Designing a nanobody against a MafI family immunity protein

The target was a MafI family immunity protein from Chloroflexota, and the sequence used may be one domain of it. Its binding site spanned helices and neighboring loops, mixing acidic side chains with aromatic rings and small residues.

Target sequence: MILTRQTVSDKLLEYLNQHITLADLVDWAENTFVDGVLEPDEDVDLLNDILGYLAAADTAQFPLTWDVCADFLDKLGVKVQVVAVRQAS

The binder was a 125-residue nanobody, a single antibody domain with the variable loops CDR1, CDR2 and CDR3.

Starting sequence: QVQLVETGGGLVQPGGSLRLSCTASGFTFDKLFMNWVRQAPGKGLEWLSGINDDGSNTYYADSVKGRFTISRDNAKNTLYLQMNSLQPDDTAVYFCAKLTPAWILHLDRGPAGIWGQGTQVTVSS

In silico complex, binder last:
């Protein structure tokens, strides 16, 4: 599997869009987590830090809050905006 | 190559304060999740605190929450640990380390990542 900024941002968006559970995201991150330097650029360090956090995000110590998700997405090149539509009542 | 060097350790009386510094060699410091870990005599590694790349998120072990404060100055490639209300049980070698949260959860399985040489903190009357 080729790991890129988009691969990680797409998976995180699947979670935020409720297509997968937190448990699914954590399991994915654990299976995908890369320890050590695979390529000599800053993207590897960023991706390892994000994946390492996501792999621990089912703990109280490293909660996956909206603020953390927005921070990760921004660093992966994704700007998120919440759009809410009022339902008729 | 990233190299981590800790300074600021020493002898302090109970109730005292110390500020540890960790200087990184390398221009990618501002993109790394950074940590402080200690090892008391005859004991295993204990993670104390972590901080994300720009300092916007900080994390603490329950044992030090409220007494220790992690910070960073990315312009100086430096990580800090302010330690207040020190007690004899805080006596340890203090390390700065590049570790991800996944590895922090498994420190008992041996160290991973990039570590400094450590600085001795002794709390004694």
């Amino acid at each position: 599997m080729i790991l890129t900024r988009q691969t990680v941002s797409d998976k995180l968006l699947e979670y935020l869009n409720q297509h997968i559970t937190l448990a699914d995201l954590v399991d994915w991150a654990e299976n995908t987590f890369v320890d050590g330097v695979l390529e000599p650029d800053e993207d590897v360090d960023l991706l390892n830090d994000i994946l390492g956090y996501l792999a621990a995000a089912d703990t109280a110590q490293f909660p996956l809050t909206w603020d953390v998700c927005a921070d990760f997405l921004d660093k992966l090149g994704v700007k998120v905006q919440v759009v809410a539509v009022r339902q008729a009542s | 190559q990233v190299q981590l060097v800790e300074t600021g350790g020493g002898l302090v009386q109970p109730g005292g304060s110390l500020r540890l510094s960790c200087t990184a060699s390398g221009f990618t410091f501002d993109k790394l999740f950074m940590n402080w870990v200690r090892q008391a005599p005859g004991k295993g590694l204990e993670w104390l605190s972590g901080i994300n790349d720009d300092g916007s998120n900080t994390y603490y072990a329950d044992s030090v929450k409220g007494r220790f404060t992690i910070s960073r100055d990315n312009a100086k490639n430096t990580l800090y640990l302010q330690m207040n209300s020190l007690q004899p049980d805080d006596t340890a070698v203090y390390f700065c380390a590049k570790l991800t949260p996944a590895w922090i959860l498994h420190l008992d399985r041996g160290p991973a990542g990039i570590w400094g040489q450590g600085t001795q903190v002794t709390v004694s009357s």

Numbering runs sequentially along each chain and follows no antibody scheme. Each variant was made from the best design so far, called the parent, and compared with it. All structures and outcomes here were predicted by a model, and none was tested in the laboratory.

1. Ala102Asn changed a CDR3 residue that lay against the target's Gly52 and shared a backbone hydrogen bond with it. The variant ranked worse than the starting design. It could not be placed reliably on the target, so one can only suggest that a short polar amide fitted this spot poorly.

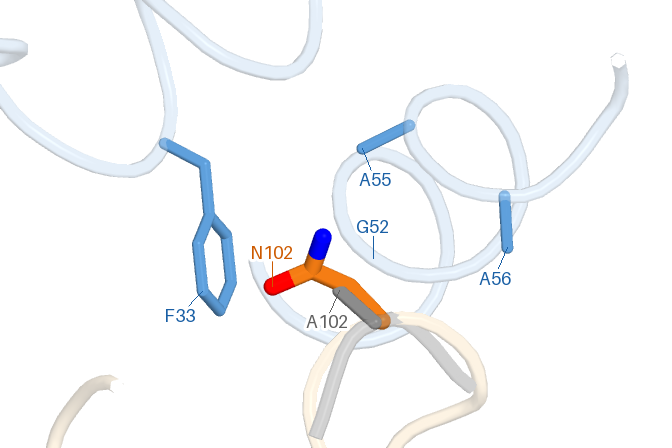
Ala102Asn near the target's Phe33, Gly52 and Ala55, with the old side chain in gray, the new one in orange and target residues in blue. These views use one predicted model apiece and draw its polar contacts as dashes; only those that persist from model to model count as bonds in the text.

2. Tyr59Phe removed the hydroxyl from a CDR2 ring that rested on the target's Tyr53 and Phe62. The calculation disfavored it and gave no dependable binding geometry. The tyrosine had shown no hydrogen bond to the target, so its contacts did not explain the loss.

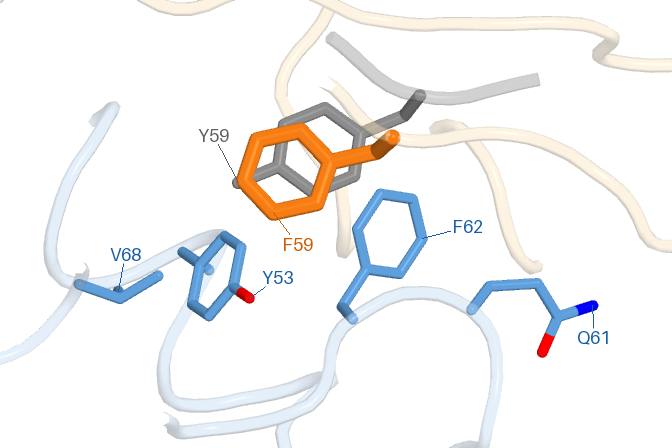
Tyr59Phe beside the target's Tyr53, Gln61 and Phe62.

3. Thr100Met/Pro101Met replaced neighbors in CDR3, where the threonine touched the target's Asp49 and the proline its Gly52, Tyr53 and Phe62. Predicted binding was far worse, and the binder's position became uncertain. Long, flexible side chains may have upset the loop's shape, though neither could be blamed alone.

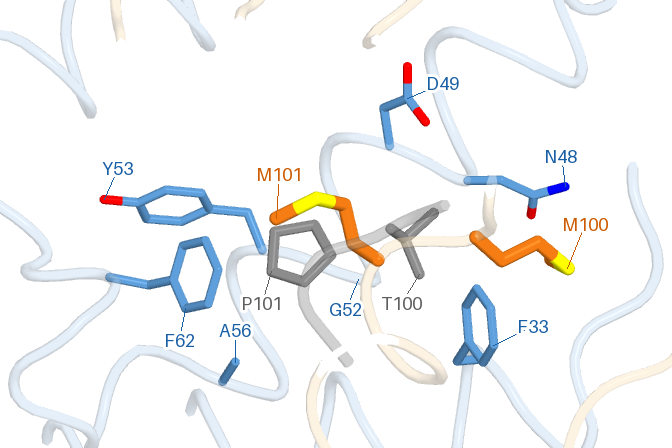
Thr100Met/Pro101Met with the target's Asp49, Gly52, Tyr53 and Phe62.

4. Asp53Glu lengthened a CDR2 side chain that formed a salt bridge with the target's Lys75 and sat near its like-charged Asp71. This variant ranked far worse. No trustworthy complex emerged, but since the charge was unchanged, the reach of the side chain probably mattered.

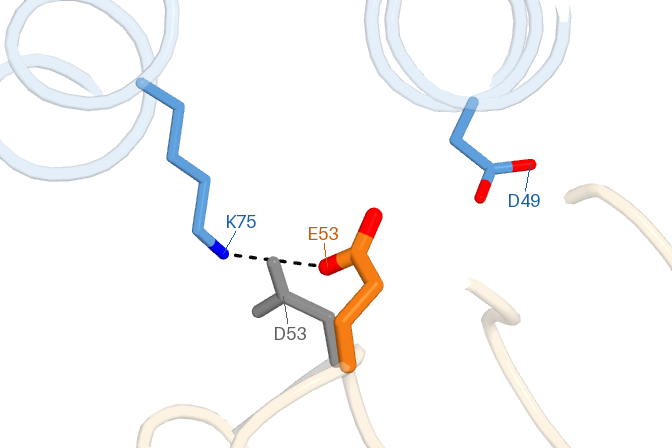
Asp53Glu alongside the target's Asp49 and Lys75.

5. Ala102Phe/Leu105Lys altered CDR3 at the alanine on the target's Gly52 and at a leucine touching its Ala56 and Thr59. The pair was expected to make a much stronger binder, and this became the parent. Phe102 kept the backbone hydrogen bond and spread across the target's Glu30, Phe33, Gly52 and Ala55. Lys105 retained the leucine's contacts, adding a salt bridge to the target's Asp58 and a hydrogen bond to its Ala55 backbone. Broader packing and complementary charge could both have contributed.

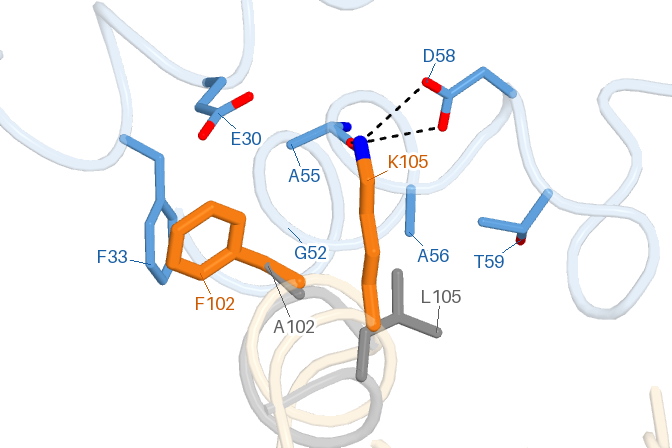
Ala102Phe/Leu105Lys among the target's Glu30, Phe33, Gly52, Ala55 and Asp58.

6. Tyr59Trp/Pro101His enlarged residues that both leaned on the target's Tyr53 and Phe62, with the proline also meeting its Gly52. The calculation strongly disfavored the result. Trp59 gained a hydrogen bond to the target's Tyr53, but His101 and the adjacent Thr100 both lost contact with its Gly52. The extra bulk may have pushed CDR3 off that helix.

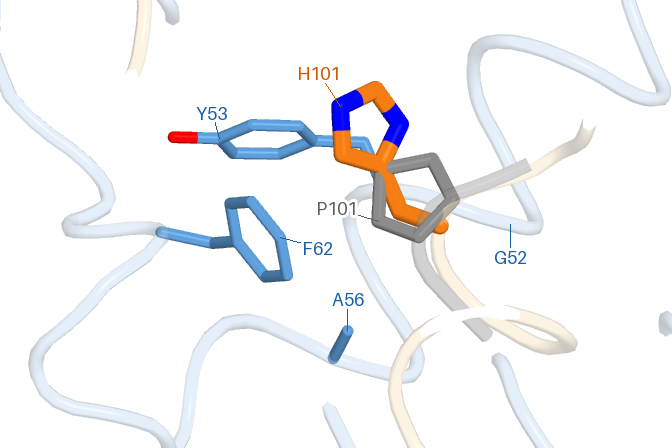
Pro101His with the target's Gly52, Tyr53 and Phe62.

7. Thr100Asp put an acid where the threonine had touched the target's Asp49 and Gly52. It was predicted to bind far worse. Asp100 met the target's Phe33 but sat close to its Asp49, and CDR1 lost contacts with the target's Asp45 and Asp49. Repulsion between the carboxylates was the likely cause.

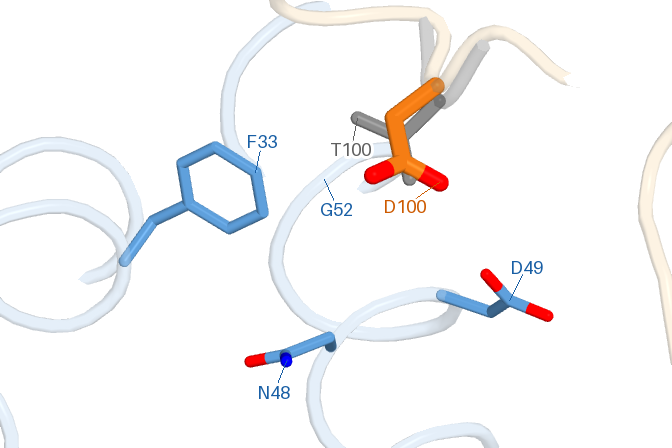
Thr100Asp near the target's Phe33, Asp49 and Gly52.

8. Lys105Arg exchanged the lysine that bridged to the target's Asp58 and contacted its Ala55, Ala56 and Thr59. The variant ranked worse. Arginine made the same interactions, so the local contacts offered no explanation, although the binder's Asp53 came close to the target's like-charged Asp71 again.

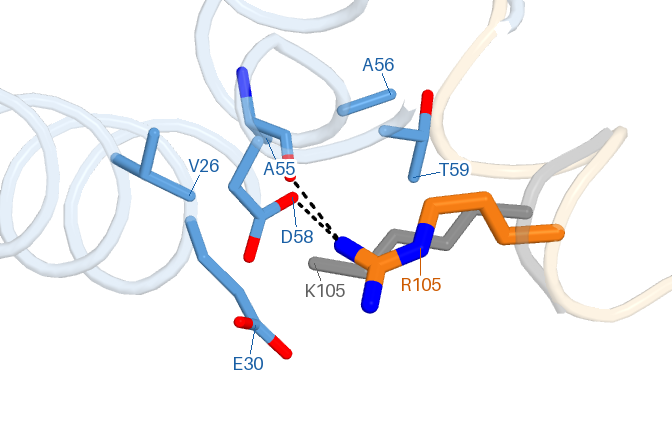
Lys105Arg beside the target's Ala55, Ala56, Asp58 and Thr59.

9. Leu32Asn replaced a CDR1 leucine that lay against the target's Asp45. The calculation favored this variant, which became the parent. Asn32 only grazed the target's Asp45 and Asp49, so the benefit may have come from taking a greasy side chain away from acids that prefer water.

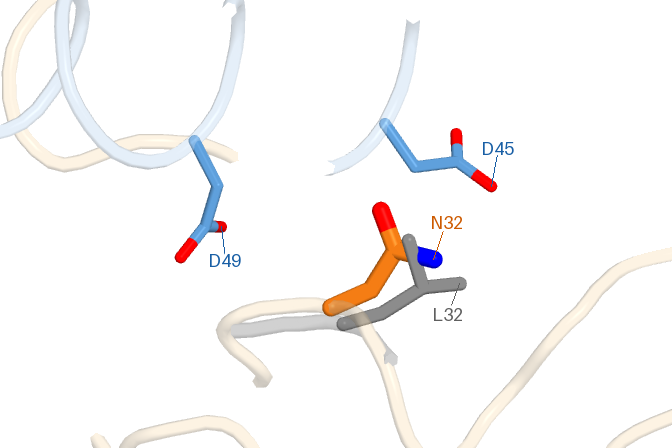
Leu32Asn with the target's Asp45 and Asp49.

10. Pro101Val substituted a branched side chain for the ring seated on the target's Gly52, Tyr53 and Phe62. A weaker binder was expected. Val101 still reached the aromatic rings, but neither it nor the binder's Thr100 touched the glycine. Proline's constrained backbone probably helped hold the loop against the helix.

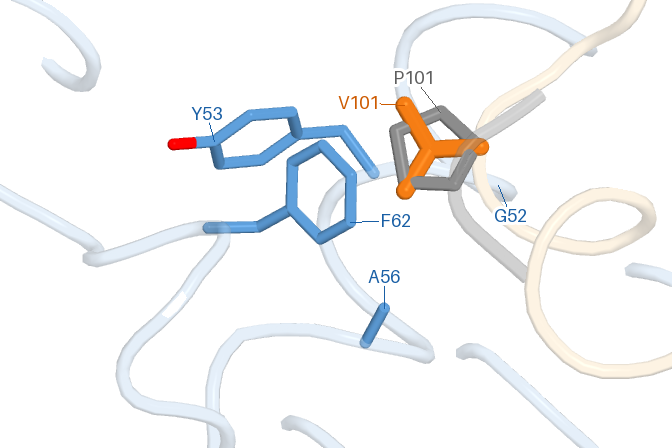
Pro101Val near the target's Gly52, Tyr53 and Phe62.

11. His106Arg changed a CDR3 residue that just brushed the target's Glu30. It ranked about the same, and the parent was kept. Arg106 formed a salt bridge with that glutamate and a hydrogen bond to the target's Ala55 backbone, while the binder's Lys105 lost its own bond to that backbone. The gains and the loss may have cancelled.

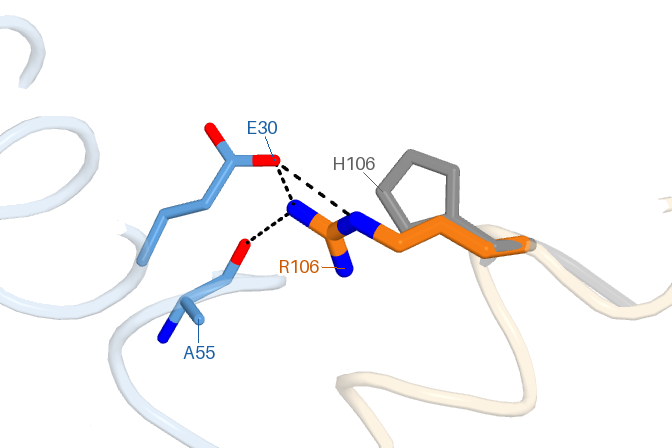
His106Arg alongside the target's Glu30 and Ala55.

12. Phe33Tyr added a hydroxyl to the binder's Phe33, a CDR1 residue whose ring met the target's Phe62 and whose backbone hydrogen-bonded to its Asp49. Predicted binding fell sharply. Tyr33 lost both interactions and simply rested against the aspartate, suggesting that the original ring position could not accommodate a hydroxyl.

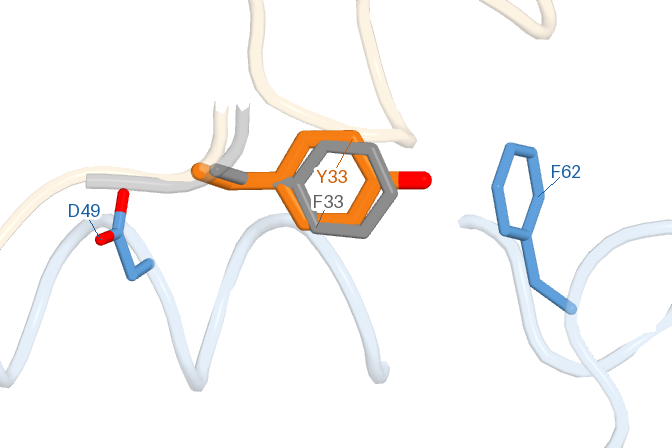
The binder's Phe33Tyr with the target's Asp49 and Phe62.

13. Asn52Thr/Lys105Arg changed a CDR2 residue at the fringe of the target's Asp71, together with the lysine paired with its Asp58. The combination ranked far worse. Thr52 made no lasting contact, and Arg105 kept the salt bridge and hydrogen bond but lost its packing against the target's Ala56 and Thr59. Arginine alone had cost less in an earlier parent, so the threonine may have added to the penalty.

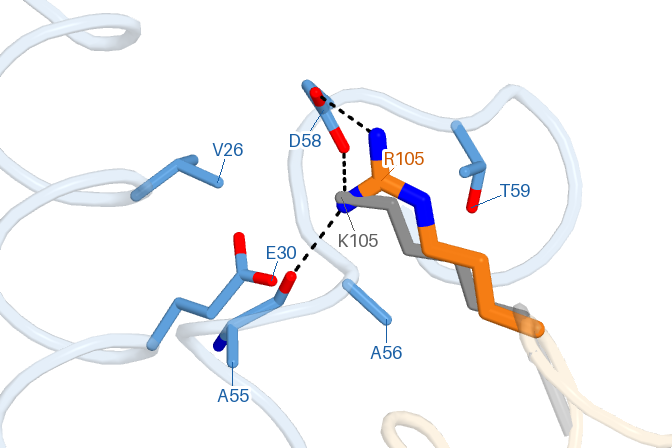
Lys105Arg among the target's Ala55, Ala56, Asp58 and Thr59.

14. Trp103Glu replaced a large CDR3 ring that touched the target's Phe33. The variant was predicted to bind better and became the parent. Glu103 had no persistent partner on the target, leaving the gain unexplained by contacts. Perhaps this position was better suited to a polar side chain facing the solvent.

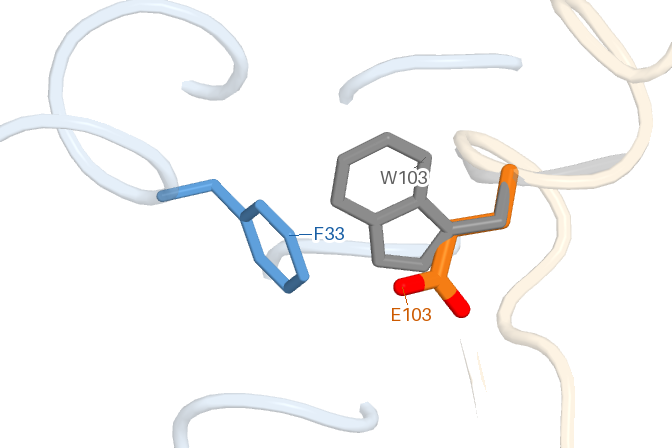
Trp103Glu and the target's Phe33.

15. Asp53Tyr removed the acid that paired with the target's Lys75 and, in this parent, lay near its Asp49. The calculation disfavored the substitution. Tyr53 settled on the target's Asp45, Leu46 and Asp49 in a shifted pose, and the binder's Phe33 lost its backbone hydrogen bond. The new packing apparently did not make up for that bond and the lost salt bridge.

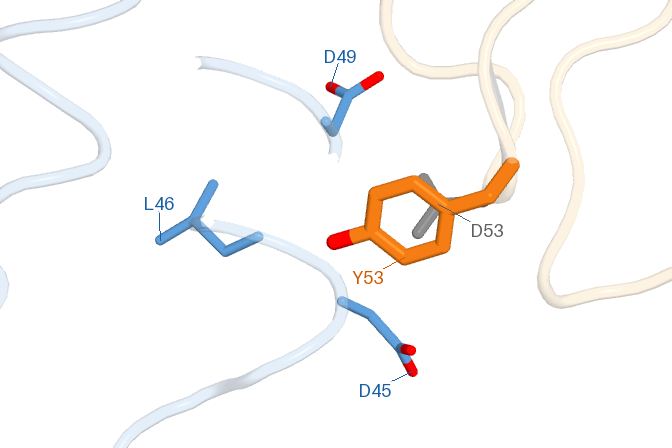
Asp53Tyr near the target's Asp45, Leu46 and Asp49, with the old binder superimposed on the new pose.

16. Phe33Lys put a charge at the CDR1 position that contacted the target's Phe62 and, through its backbone, the target's Asp49. This was expected to be a far weaker binder. Lys33 found no stable contact despite the nearby acids, and the binder's Lys31 and Trp47 lost contacts too. The phenyl ring probably supported this side of the interface.

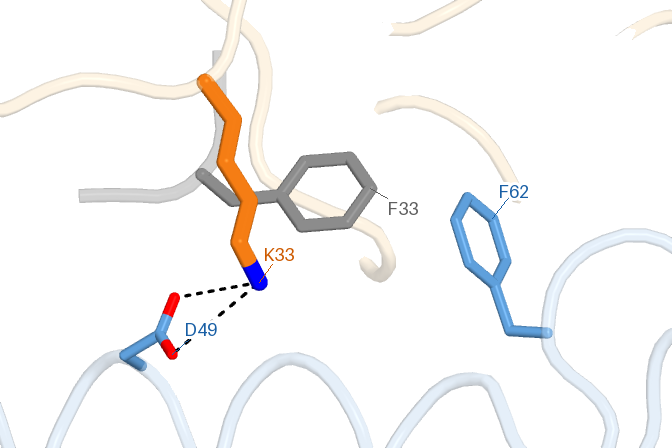
The binder's Phe33Lys beside the target's Asp49 and Phe62.

17. Lys105His shortened the side chain that reached the target's Asp58 and Ala55 backbone. It ranked worse. His105 gave up those interactions, instead hydrogen-bonding to the target's Thr59 and touching its Phe62. A short, mostly neutral ring was presumably a poor substitute for lysine's reach and charge.

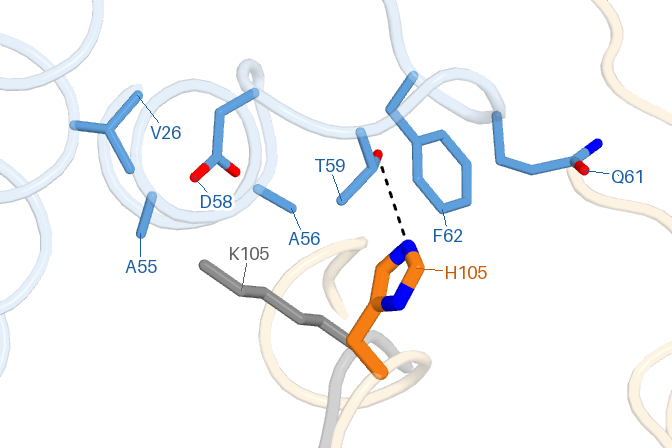
Lys105His with the target's Ala55, Asp58, Thr59 and Phe62.

18. Pro101Glu/Lys105Arg replaced the proline on the target's Gly52, Tyr53 and Phe62 and the lysine bridging to its Asp58. The variant was heavily disfavored, and the model could not settle on a complex. A charge against the aromatic patch may have compounded the penalty seen earlier with arginine.

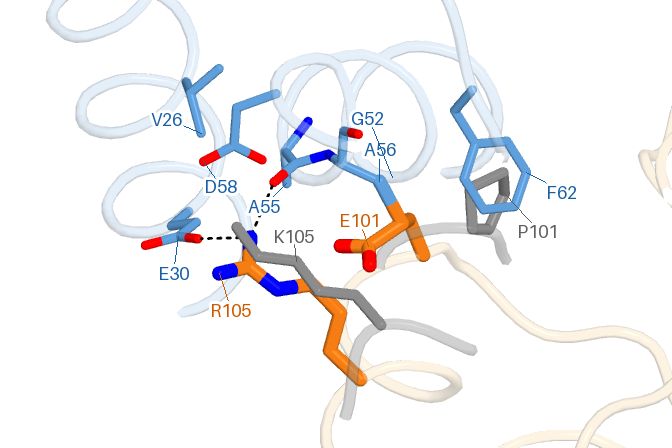
Pro101Glu/Lys105Arg near the target's Gly52, Ala55, Asp58 and Phe62.

19. Phe102Arg exchanged the ring that covered the target's Glu30, Phe33, Gly52 and Ala55. Predicted binding improved, and the substitution was kept. Arg102 preserved that packing and the backbone hydrogen bond while forming a salt bridge with the target's Glu30. The binder's Lys105 and His106 also engaged this glutamate, although its Phe33 lost the hydrogen bond to the target's Asp49. Arginine seemed to supply the ring's coverage along with a complementary charge.

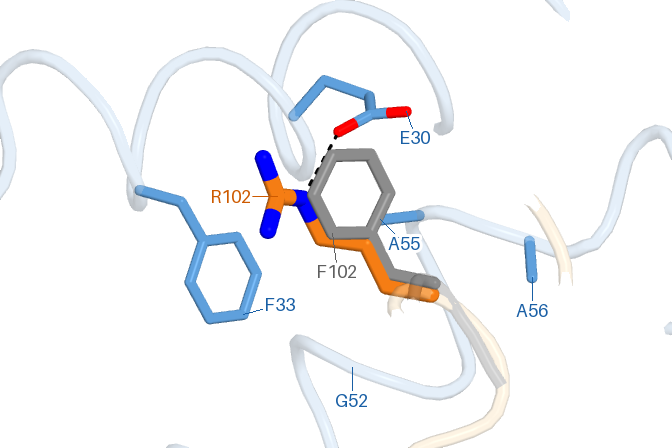
Phe102Arg among the target's Glu30, Phe33, Gly52 and Ala55.

The best design overall carried Leu32Asn/Ala102Arg/Trp103Glu/Leu105Lys. It ranked far better than the start, and its interface was predicted with confidence.

Final sequence: QVQLVETGGGLVQPGGSLRLSCTASGFTFDKNFMNWVRQAPGKGLEWLSGINDDGSNTYYADSVKGRFTISRDNAKNTLYLQMNSLQPDDTAVYFCAKLTPREIKHLDRGPAGIWGQGTQVTVSS

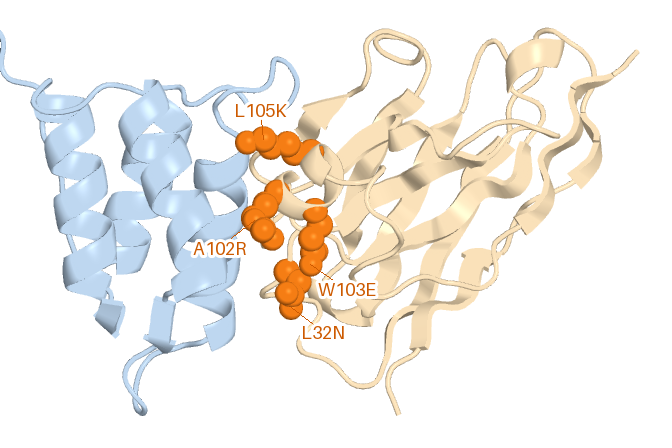
The final complex, with the target in pale blue, the binder in pale orange and side chains that differ from the start as orange spheres.

Against this target, the predictions favored long, positive CDR3 side chains that packed against the surface while reaching its acids. The binder's Arg102 paired with the target's Glu30, and Lys105 with its Glu30 and Asp58. Charge alone was not enough: lysine outranked arginine at binder position 105, and arginine at 106 brought no net gain.

Around the target's Gly52, Tyr53 and Phe62, the calculation preferred the binder's Phe33, Tyr59, Thr100 and Pro101 to the alternatives tried, while Trp47 and Ile104 added packing but were never varied. It also favored aspartate at binder position 53, opposite the target's Lys75, and polar residues over hydrophobic ones at 32 and 103. In the binder, the predictions argued against an acid at 100, a short amide at 102, a larger residue at 53, a hydroxyl or positive charge at 33, and loss of the proline at 101.